# Mutating a nanobody against triosephosphate isomerase

The target is triosephosphate isomerase from *Buchnera aphidicola*.

Target sequence: MIKPIIIGNWKLNGTQQSIKNFLKLLKNFLIDYHKKCTVVISLPVLYSYLMQKLLFSKNKNFFLGAQNVDNHCSGSFTGDISPFMLKDIGIKYVIIGHSERRFNYKETDRMIANKFYLLKQENLIPVLCIGETKQEKVENNTINICKKQIDLIFDVCGIKAFNNSIIAYEPVWAIGSKISATPQEAQFIAGFIRQYIHSQTKNRIKNFFIQYGGSVTQYNAKNIIQQKDIDGFLLGRAALQIEEFIAIIKTINM

Starting nanobody, numbered sequentially along its chain: QVQLQESGGGLVQAGGSLRLSCAASGSISSLDQMGWYRQAPGKEREFVATIFNEGYALYADSVKGRFTISRDNAKNTVYLQMNSLKPEDTAVYYCAVRPSTKRGRSGGYDYWGQGTQVTVSS

Predicted structure:
Amino acid sequence: MIKPIIIGNWKLNGTQQSIKNFLKLLKNFLIDYHKKCTVVISLPVLYSYLMQKLLFSKNKNFFLGAQNVDNHCSGSFTGDISPFMLKDIGIKYVIIGHSERRFNYKETDRMIANKFYLLKQENLIPVLCIGETKQEKVENNTINICKKQIDLIFDVCGIKAFNNSIIAYEPVWAIGSKISATPQEAQFIAGFIRQYIHSQTKNRIKNFFIQYGGSVTQYNAKNIIQQKDIDGFLLGRAALQIEEFIAIIKTINM
Amino acid sequence: QVQLQESGGGLVQAGGSLRLSCAASGSISSLDQMGWYRQAPGKEREFVATIFNEGYALYADSVKGRFTISRDNAKNTVYLQMNSLKPEDTAVYYCAVRPSTKRGRSGGYDYWGQGTQVTVSS
């Protein structure tokens, strides 16, 4: 039995005090849920070291994550944050290839695959975001988009790349909207991702998880998590409000 | 419980064709994937083809262009049309199905048939 993995992506939100308050409430709530799910909060990186030091000791199921990593290990890259720096402060999970970065920062599939590679070299867990635009969905091209993004990870990182990793399927048309994928739509894409990766690795993949993201609420979460190939959520807006975040965790464990 | 019954195997000359079928019966919930795997003597079981409820089909490279998978959802039956058969296609062919949902929080099952022998003579 695989515990659900719930990742809250805070994006560009929070202050030192609001983050501290949120994490303390969440930590207290999770005392009763430590065997039922894994929870990750991906903060703005500026706050991660202090919050890790203050709040995260002896936890087995509650972690901090990062929202990005840069494409270099060291050197003359002023302002960059390396995978080793994230590991050094206790970060385990790192979101890469989020659609907002693909759009706003023009991150290419090749750049994202290199980030994936560098994270694997530090034994961190990549959380690779993939998903189609509305136009690509209308053109019935979702599978080809997902396959292209997966193939490049294989090309750059090798056949064992997806060991100890997460793919978050997050259709662009569902992010920040009132509309999510139906449970059946999410399962179809997650089922393809899993079957494709198993076919390419001859079923020799381990600790590989698939998440859904995009307009998840306490009202749709149970039906989505019940799908065979959905192992958790990448949450945006719902991760900023402690009551809504807790409500999602409760409903998927009922 | 889901039970699977394969049929359509047999002996065929190289270049020939066979059509396998597999009917699913029993306590059938929503089935997402239906597919075929094969195992040659002394080798590991390998993926051949899968078809999703939406009709999308995925094939192993070794059979692409020669094999066609299809399904009849009303009959809960999956088919494998095998054309241009080669001696290397000789194997026991297994039907497999996957439900679309977990049973509670413990996860779901894959169900497998008993297998049907396909032998391609040169």

Every structure and effect described here comes from a computed prediction of the interface, not from a measurement.

## 1. Tyr56 and Arg105

The variant with isoleucine in place of Tyr56, in the binder's CDR2, and tyrosine in place of Arg105, in CDR3, is predicted to be strongly deleterious. In the starting design, Tyr56 lies against the target's Ile143, Phe188 and Phe192, while Arg105 touches target Pro4 and hydrogen-bonds to the backbone of Ile252.

The variant cannot be placed reliably, so its contacts are unknown. Isoleucine may cover the hydrophobic patch less well than a broad ring, but either mutation could be responsible. The starting nanobody remains the working design.

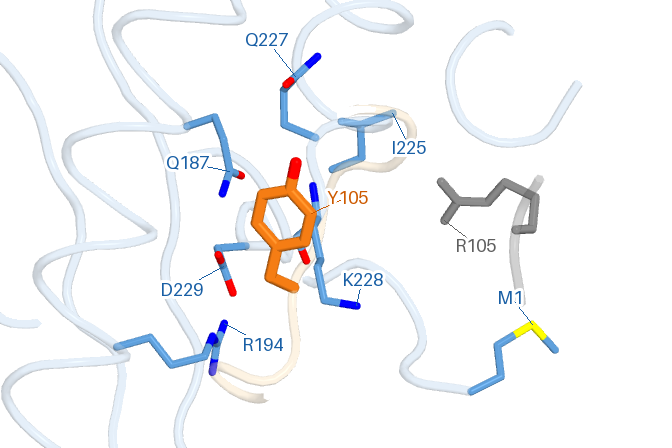
Tyrosine (orange) in place of Arg105 (gray), overlaid on the earlier pose, with target residues including Arg194, Lys228 and Asp229 in blue. Each close-up shows one of several predicted models, with close polar atoms joined by dashes; the text counts only contacts that most of the models share.

## 2. Glu54 and Gly108

With asparagine in place of Glu54 in CDR2 and valine in place of Gly108 in CDR3, predicted affinity increases. Position 54 rests on target Phe188 both before and after. Gly108 made a backbone hydrogen bond to target Lys228, whereas valine settles against the target's Arg194 and His198.

The binder's Gln33 and Tyr109 also gain hydrogen bonds to target Gln195, although a few CDR3 contacts disappear. Valine adds packing surface, and a neutral amide may suit a neighbouring aromatic ring better than a carboxylate does. The two contributions cannot be separated here, and both mutations enter the working design.

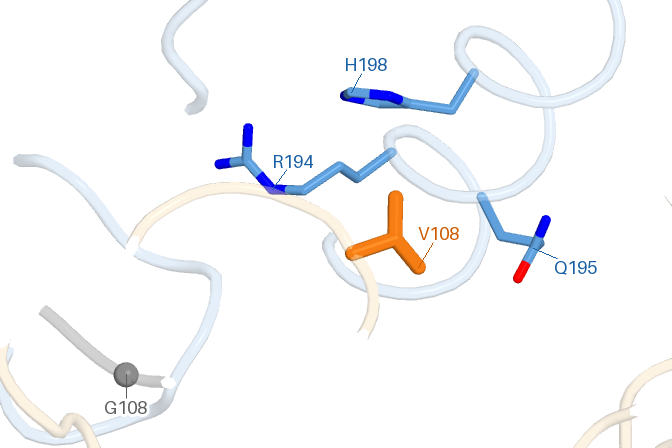
Valine in place of Gly108 near target Arg194, Gln195 and His198, with the old binder overlaid on the new pose.

## 3. Asp110

Glycine in place of Asp110, in CDR3, is expected to hurt considerably. The aspartate forms a salt bridge with target Lys228, while glycine only grazes target Asn203. The binder shifts, losing the hydrogen bond from its Asp32 to target Gln187 and the contact of its Phe47 with target Gln195. Removing the charge probably releases an anchor, and glycine may loosen the loop as well. Asp110 stays.

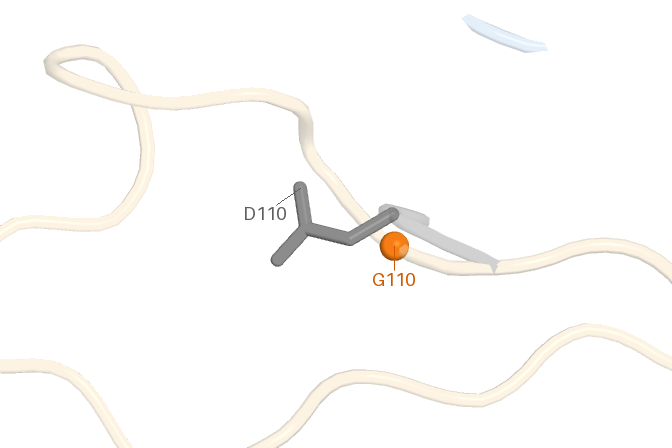
Glycine in place of Asp110, with the old binder overlaid on the new pose and no target residue near enough to draw.

## 4. Phe52

Predicted binding is much weaker with valine in place of Phe52. This CDR2 ring sits against Phe188, Gly191 and Phe192 on a target helix, and without it no dependable pose emerges. Because glycine has no side chain, Gly191 plausibly leaves a hollow beside the two target rings, which phenylalanine can fill and the shorter valine cannot. The mutation is dropped.

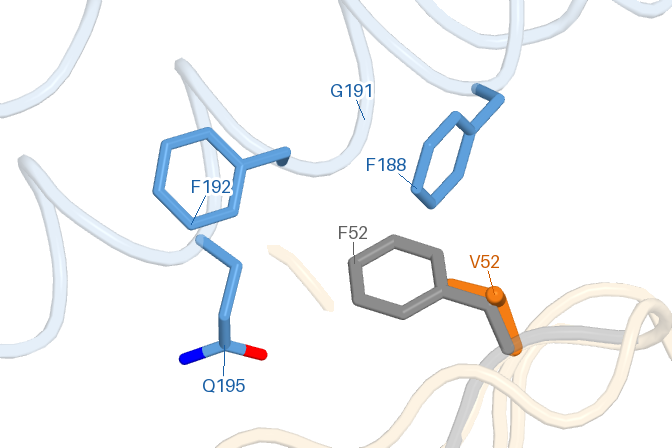
Valine in place of Phe52, overlaid on the earlier pose, with target Phe188, Gly191, Phe192 and Gln195.

## 5. Ser106

Tyrosine in place of Ser106, in CDR3, is predicted to be neutral. Serine has no consistent partner on the target, and tyrosine merely brushes target His198, while binder Lys102 stops packing against target Lys228. A large ring seems to offer little where it finds almost no surface to cover. The working design keeps serine.

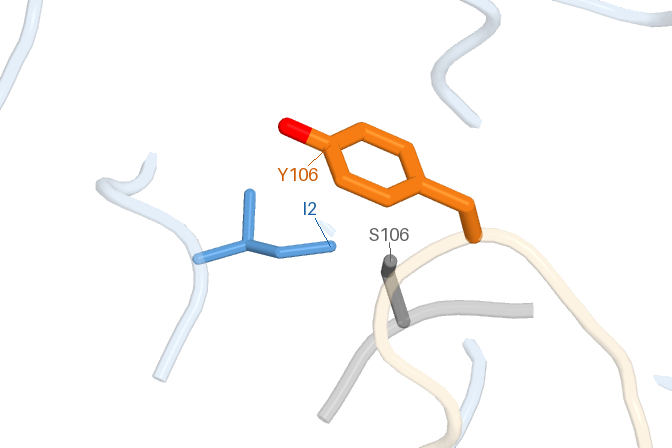
Tyrosine in place of Ser106, shown with target Ile2.

## 6. Pro99

A variant with aspartate in place of Pro99, in CDR3, outperforms the working design in silico. Proline makes only glancing contact with target Lys228, whereas Asp99 forms a backbone hydrogen bond to it. Binder Lys102 also gains a backbone hydrogen bond to Lys228, giving up its packing there and its bonds to the target backbone at Ile225 and Ile230. Binder Arg105 moves against target Arg194 despite their like charges.

Replacing proline frees the backbone, which may let the loop fit better around Lys228. A negative charge could also suit this basic neighbourhood, though Asp99 shows no salt bridge. The mutation is carried forward.

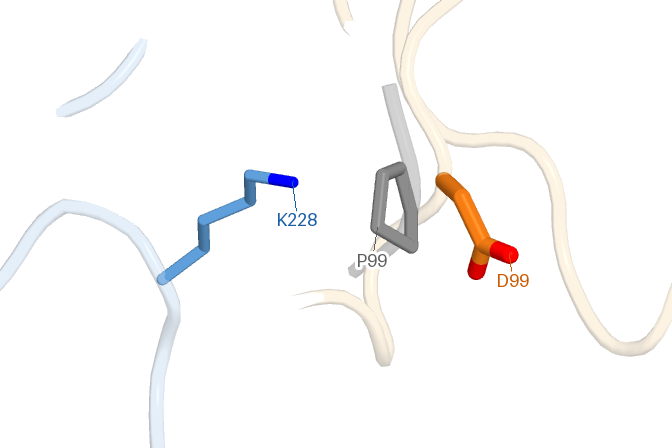
Aspartate in place of Pro99, beside target Lys228.

## 7. Asn54

With tyrosine in place of Asn54, predicted affinity decreases sharply. The larger CDR2 side chain retains the contact with target Phe188 and reaches Ile143 too. However, hydrogen bonds are lost from binder Asp32 to target Gln187, and from binder Gln33 and Tyr37 to target Gln195. The ring may nudge the binder out of alignment, so that extra local packing costs polar contacts elsewhere. Asparagine is retained.

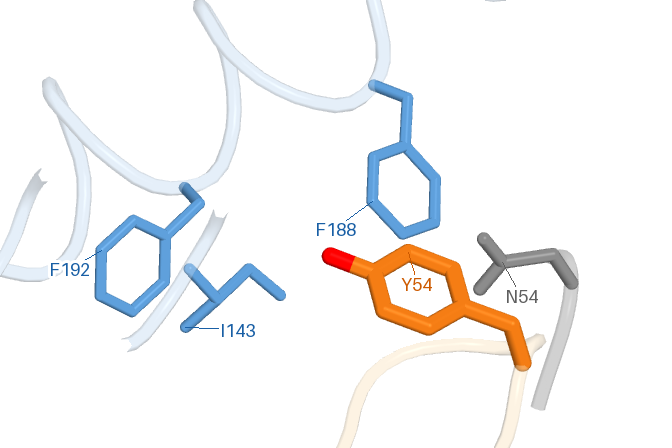
Tyrosine in place of Asn54, with target Ile143, Phe188 and Phe192.

## 8. Asn54 again

Threonine in place of Asn54 leaves predicted binding about the same. Both residues lean on target Phe188. Taken with the tyrosine result, this suggests that the position accommodates compact, uncharged side chains and has no special need for the amide. The working design is unchanged.

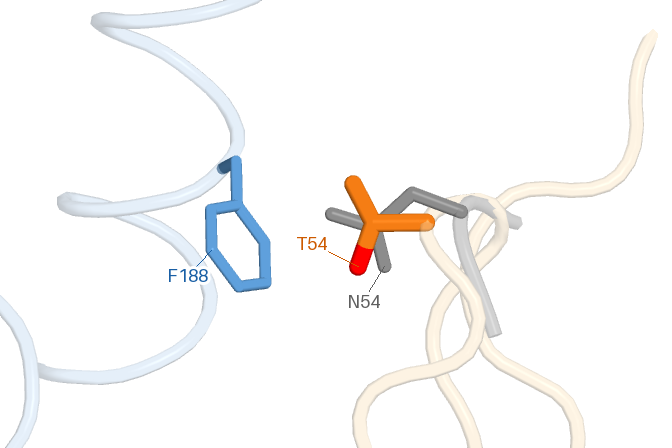
Threonine in place of Asn54, next to target Phe188.

## 9. Asn54 and Val108

Combining threonine in place of Asn54 with threonine in place of Val108 is predicted to be highly deleterious. Position 54 still meets target Phe188. Val108, which in the working design lies against target Gln195 and His198, gives way to a residue that scarcely reaches Gln195. The binder's Phe47 and Thr50 lose their packing on Gln195, although its Ser106 gains a hydrogen bond to target Arg194.

Since Thr54 alone is neutral, position 108 is the likely cause. Threonine resembles valine in shape but swaps a methyl for a hydroxyl, so nonpolar character appears to matter here. Neither mutation is kept.

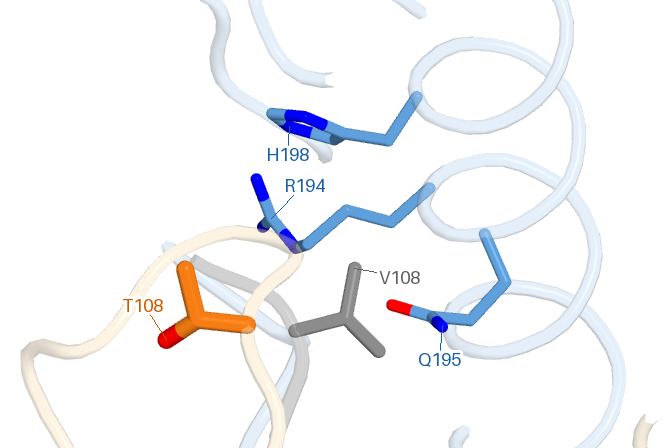
Threonine in place of Val108, with target Arg194, Gln195 and His198.

## 10. Tyr109 and Asp110

The CDR3 variant with tryptophan in place of Tyr109 and leucine in place of Asp110 underperforms by a wide margin in silico. Tyrosine both packs against and hydrogen-bonds to target Gln195, which tryptophan hardly touches. Leucine forfeits the salt bridge to target Lys228 and finds no steady partner.

New contacts from binder Arg103 do not compensate. The result agrees with the earlier loss of Asp110, but the tryptophan may share the blame. Both mutations are discarded.

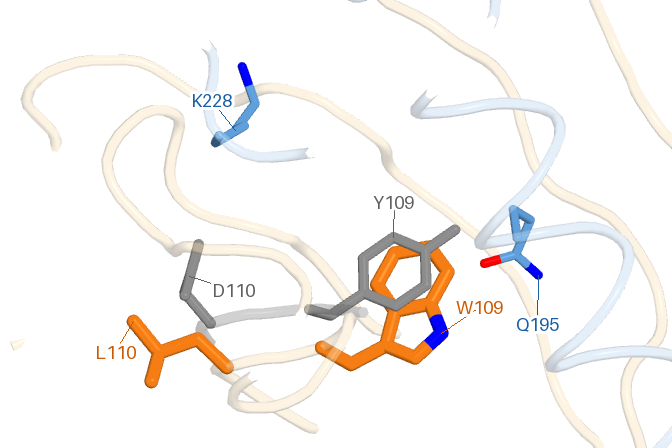
Tryptophan in place of Tyr109 and leucine in place of Asp110, with target Gln195 and Lys228.

## 11. Thr50

Asparagine in place of Thr50, in CDR2, is expected to hurt. Either residue contacts target Gln195, but with asparagine the binder's Gln33 and Tyr37 lose their hydrogen bonds to it, and Phe47 loses its packing there. An additional amide may disturb the closely fitted group around this glutamine. Thr50 remains.

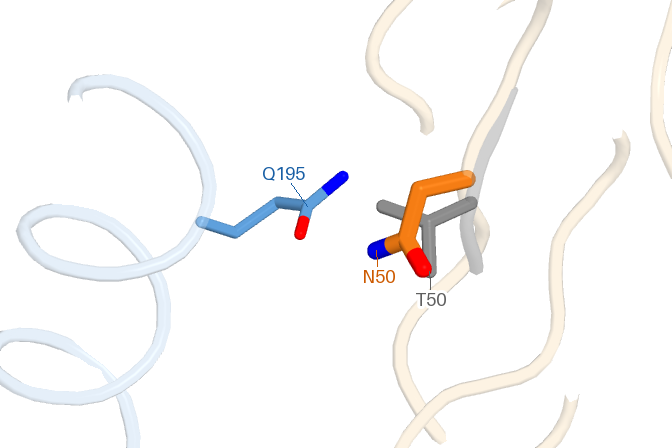
Asparagine in place of Thr50, beside target Gln195.

## 12. Leu58 and Ser100

Predicted binding is stronger with phenylalanine in place of Leu58 in CDR2 and alanine in place of Ser100 in CDR3. Leucine contacts target Phe192, while phenylalanine spans both Phe192 and Tyr196. Position 100 only skims target Lys228 in either form, and binder Val108 loses its contact with Gln195 on the target.

Wider coverage of the aromatic patch is a plausible explanation, but neither mutation is tested alone. Both join the working design.

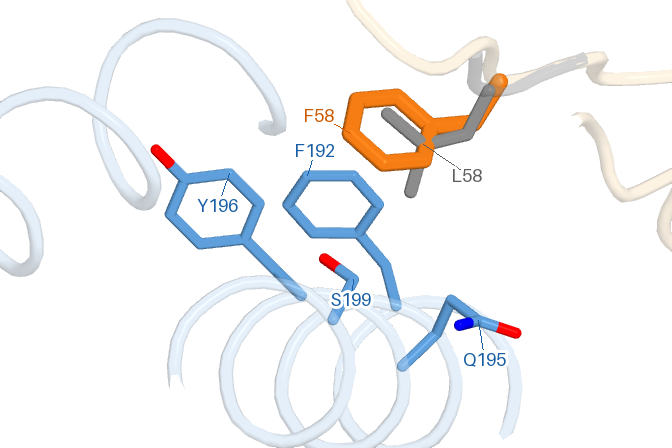
Phenylalanine in place of Leu58, with target Phe192, Gln195, Tyr196 and Ser199.

## 13. Tyr56 and Asp110

Arginine in place of Tyr56, together with valine in place of Asp110, greatly decreases predicted affinity. The tyrosine covers target Ile143, Phe188 and Phe192, and the aspartate pairs with target Lys228. The variant's pose is too uncertain to show what replaces these contacts. Chemically, it brings a charge to a hydrophobic patch and removes one from a salt bridge, and either could be costly. The working design stands.

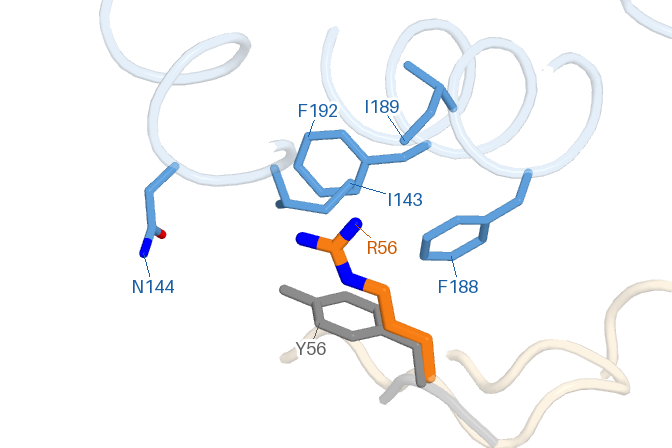
Arginine in place of Tyr56, overlaid on the earlier pose, with target residues including Ile143, Phe188 and Phe192.

## 14. Arg98

Aspartate in place of Arg98, in CDR3, is predicted to be severely deleterious. Arginine forms a salt bridge with target Asp229 while lying near the positively charged Arg194 and Lys228. Aspartate reverses this arrangement, pairing with Lys228 but facing a like charge in Asp229. At target Gln195, the hydrogen bond from binder Tyr37 and the packing from Tyr109 also vanish.

The arginine's reach and its pairing with Asp229 seem to outweigh the nearby repulsion. Arg98 is kept.

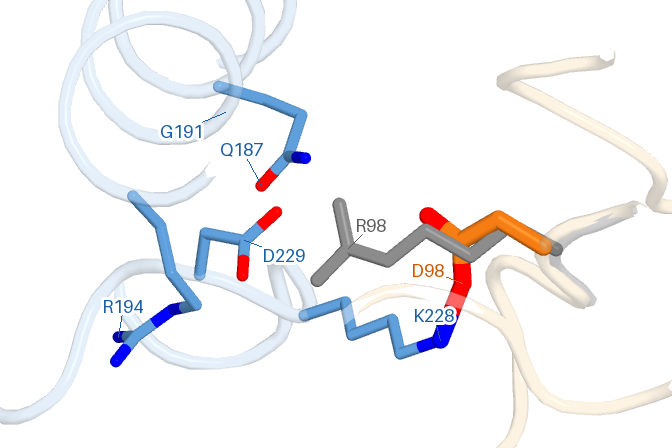
Aspartate in place of Arg98, with target residues including Arg194, Lys228 and Asp229.

## The resulting design

The best design overall is variant 12, which far outperforms the starting nanobody in silico and has a confidently predicted interface. It carries asparagine in place of Glu54, phenylalanine in place of Leu58, aspartate in place of Pro99, alanine in place of Ser100 and valine in place of Gly108.

Final sequence: QVQLQESGGGLVQAGGSLRLSCAASGSISSLDQMGWYRQAPGKEREFVATIFNNGYAFYADSVKGRFTISRDNAKNTVYLQMNSLKPEDTAVYYCAVRDATKRGRSGVYDYWGQGTQVTVSS

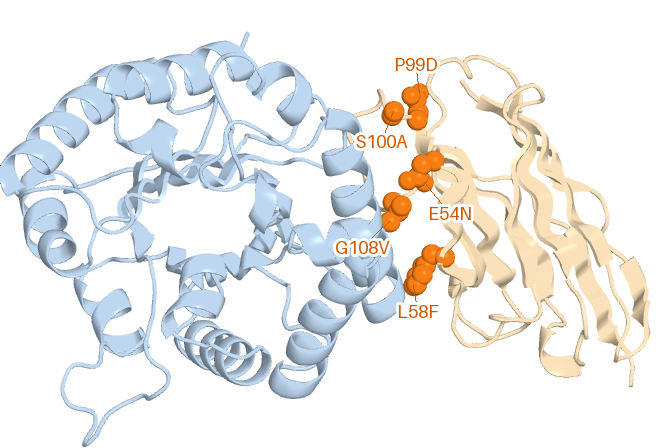
The whole final complex, with the target in pale blue, the binder in pale orange and the mutated side chains as orange spheres.

## What this target wants from a binder

The predictions favor aromatic side chains at binder positions 52, 56 and 58, covering the target's Ile143, Phe188, Gly191, Phe192 and Tyr196. The evidence is clearest for Phe52, since the other two change only alongside a second mutation. At the edge of this patch, position 54 does best with compact asparagine or threonine.

Around target Gln195, the predictions favor preserving hydrogen bonds from the binder's Gln33, Tyr37 and Tyr109 and packing from its Phe47 and Thr50, with nonpolar Val108 against target His198. Along the target's charged loop, they favor binder Asp110 paired with Lys228, binder Arg98 paired with Asp229, and aspartate over proline at position 99. The modelled salt bridge from framework Glu44 to target Arg204 is present at both start and finish, but its value is untested.

The changes to avoid, by these predictions, are shrinking Phe52, putting a bulky ring at 54, introducing asparagine at 50 or a hydroxyl at 108, reversing the charge at 98 and removing the acid at 110. Each variant that replaces Tyr56 also fares poorly, so its ring is best left in place.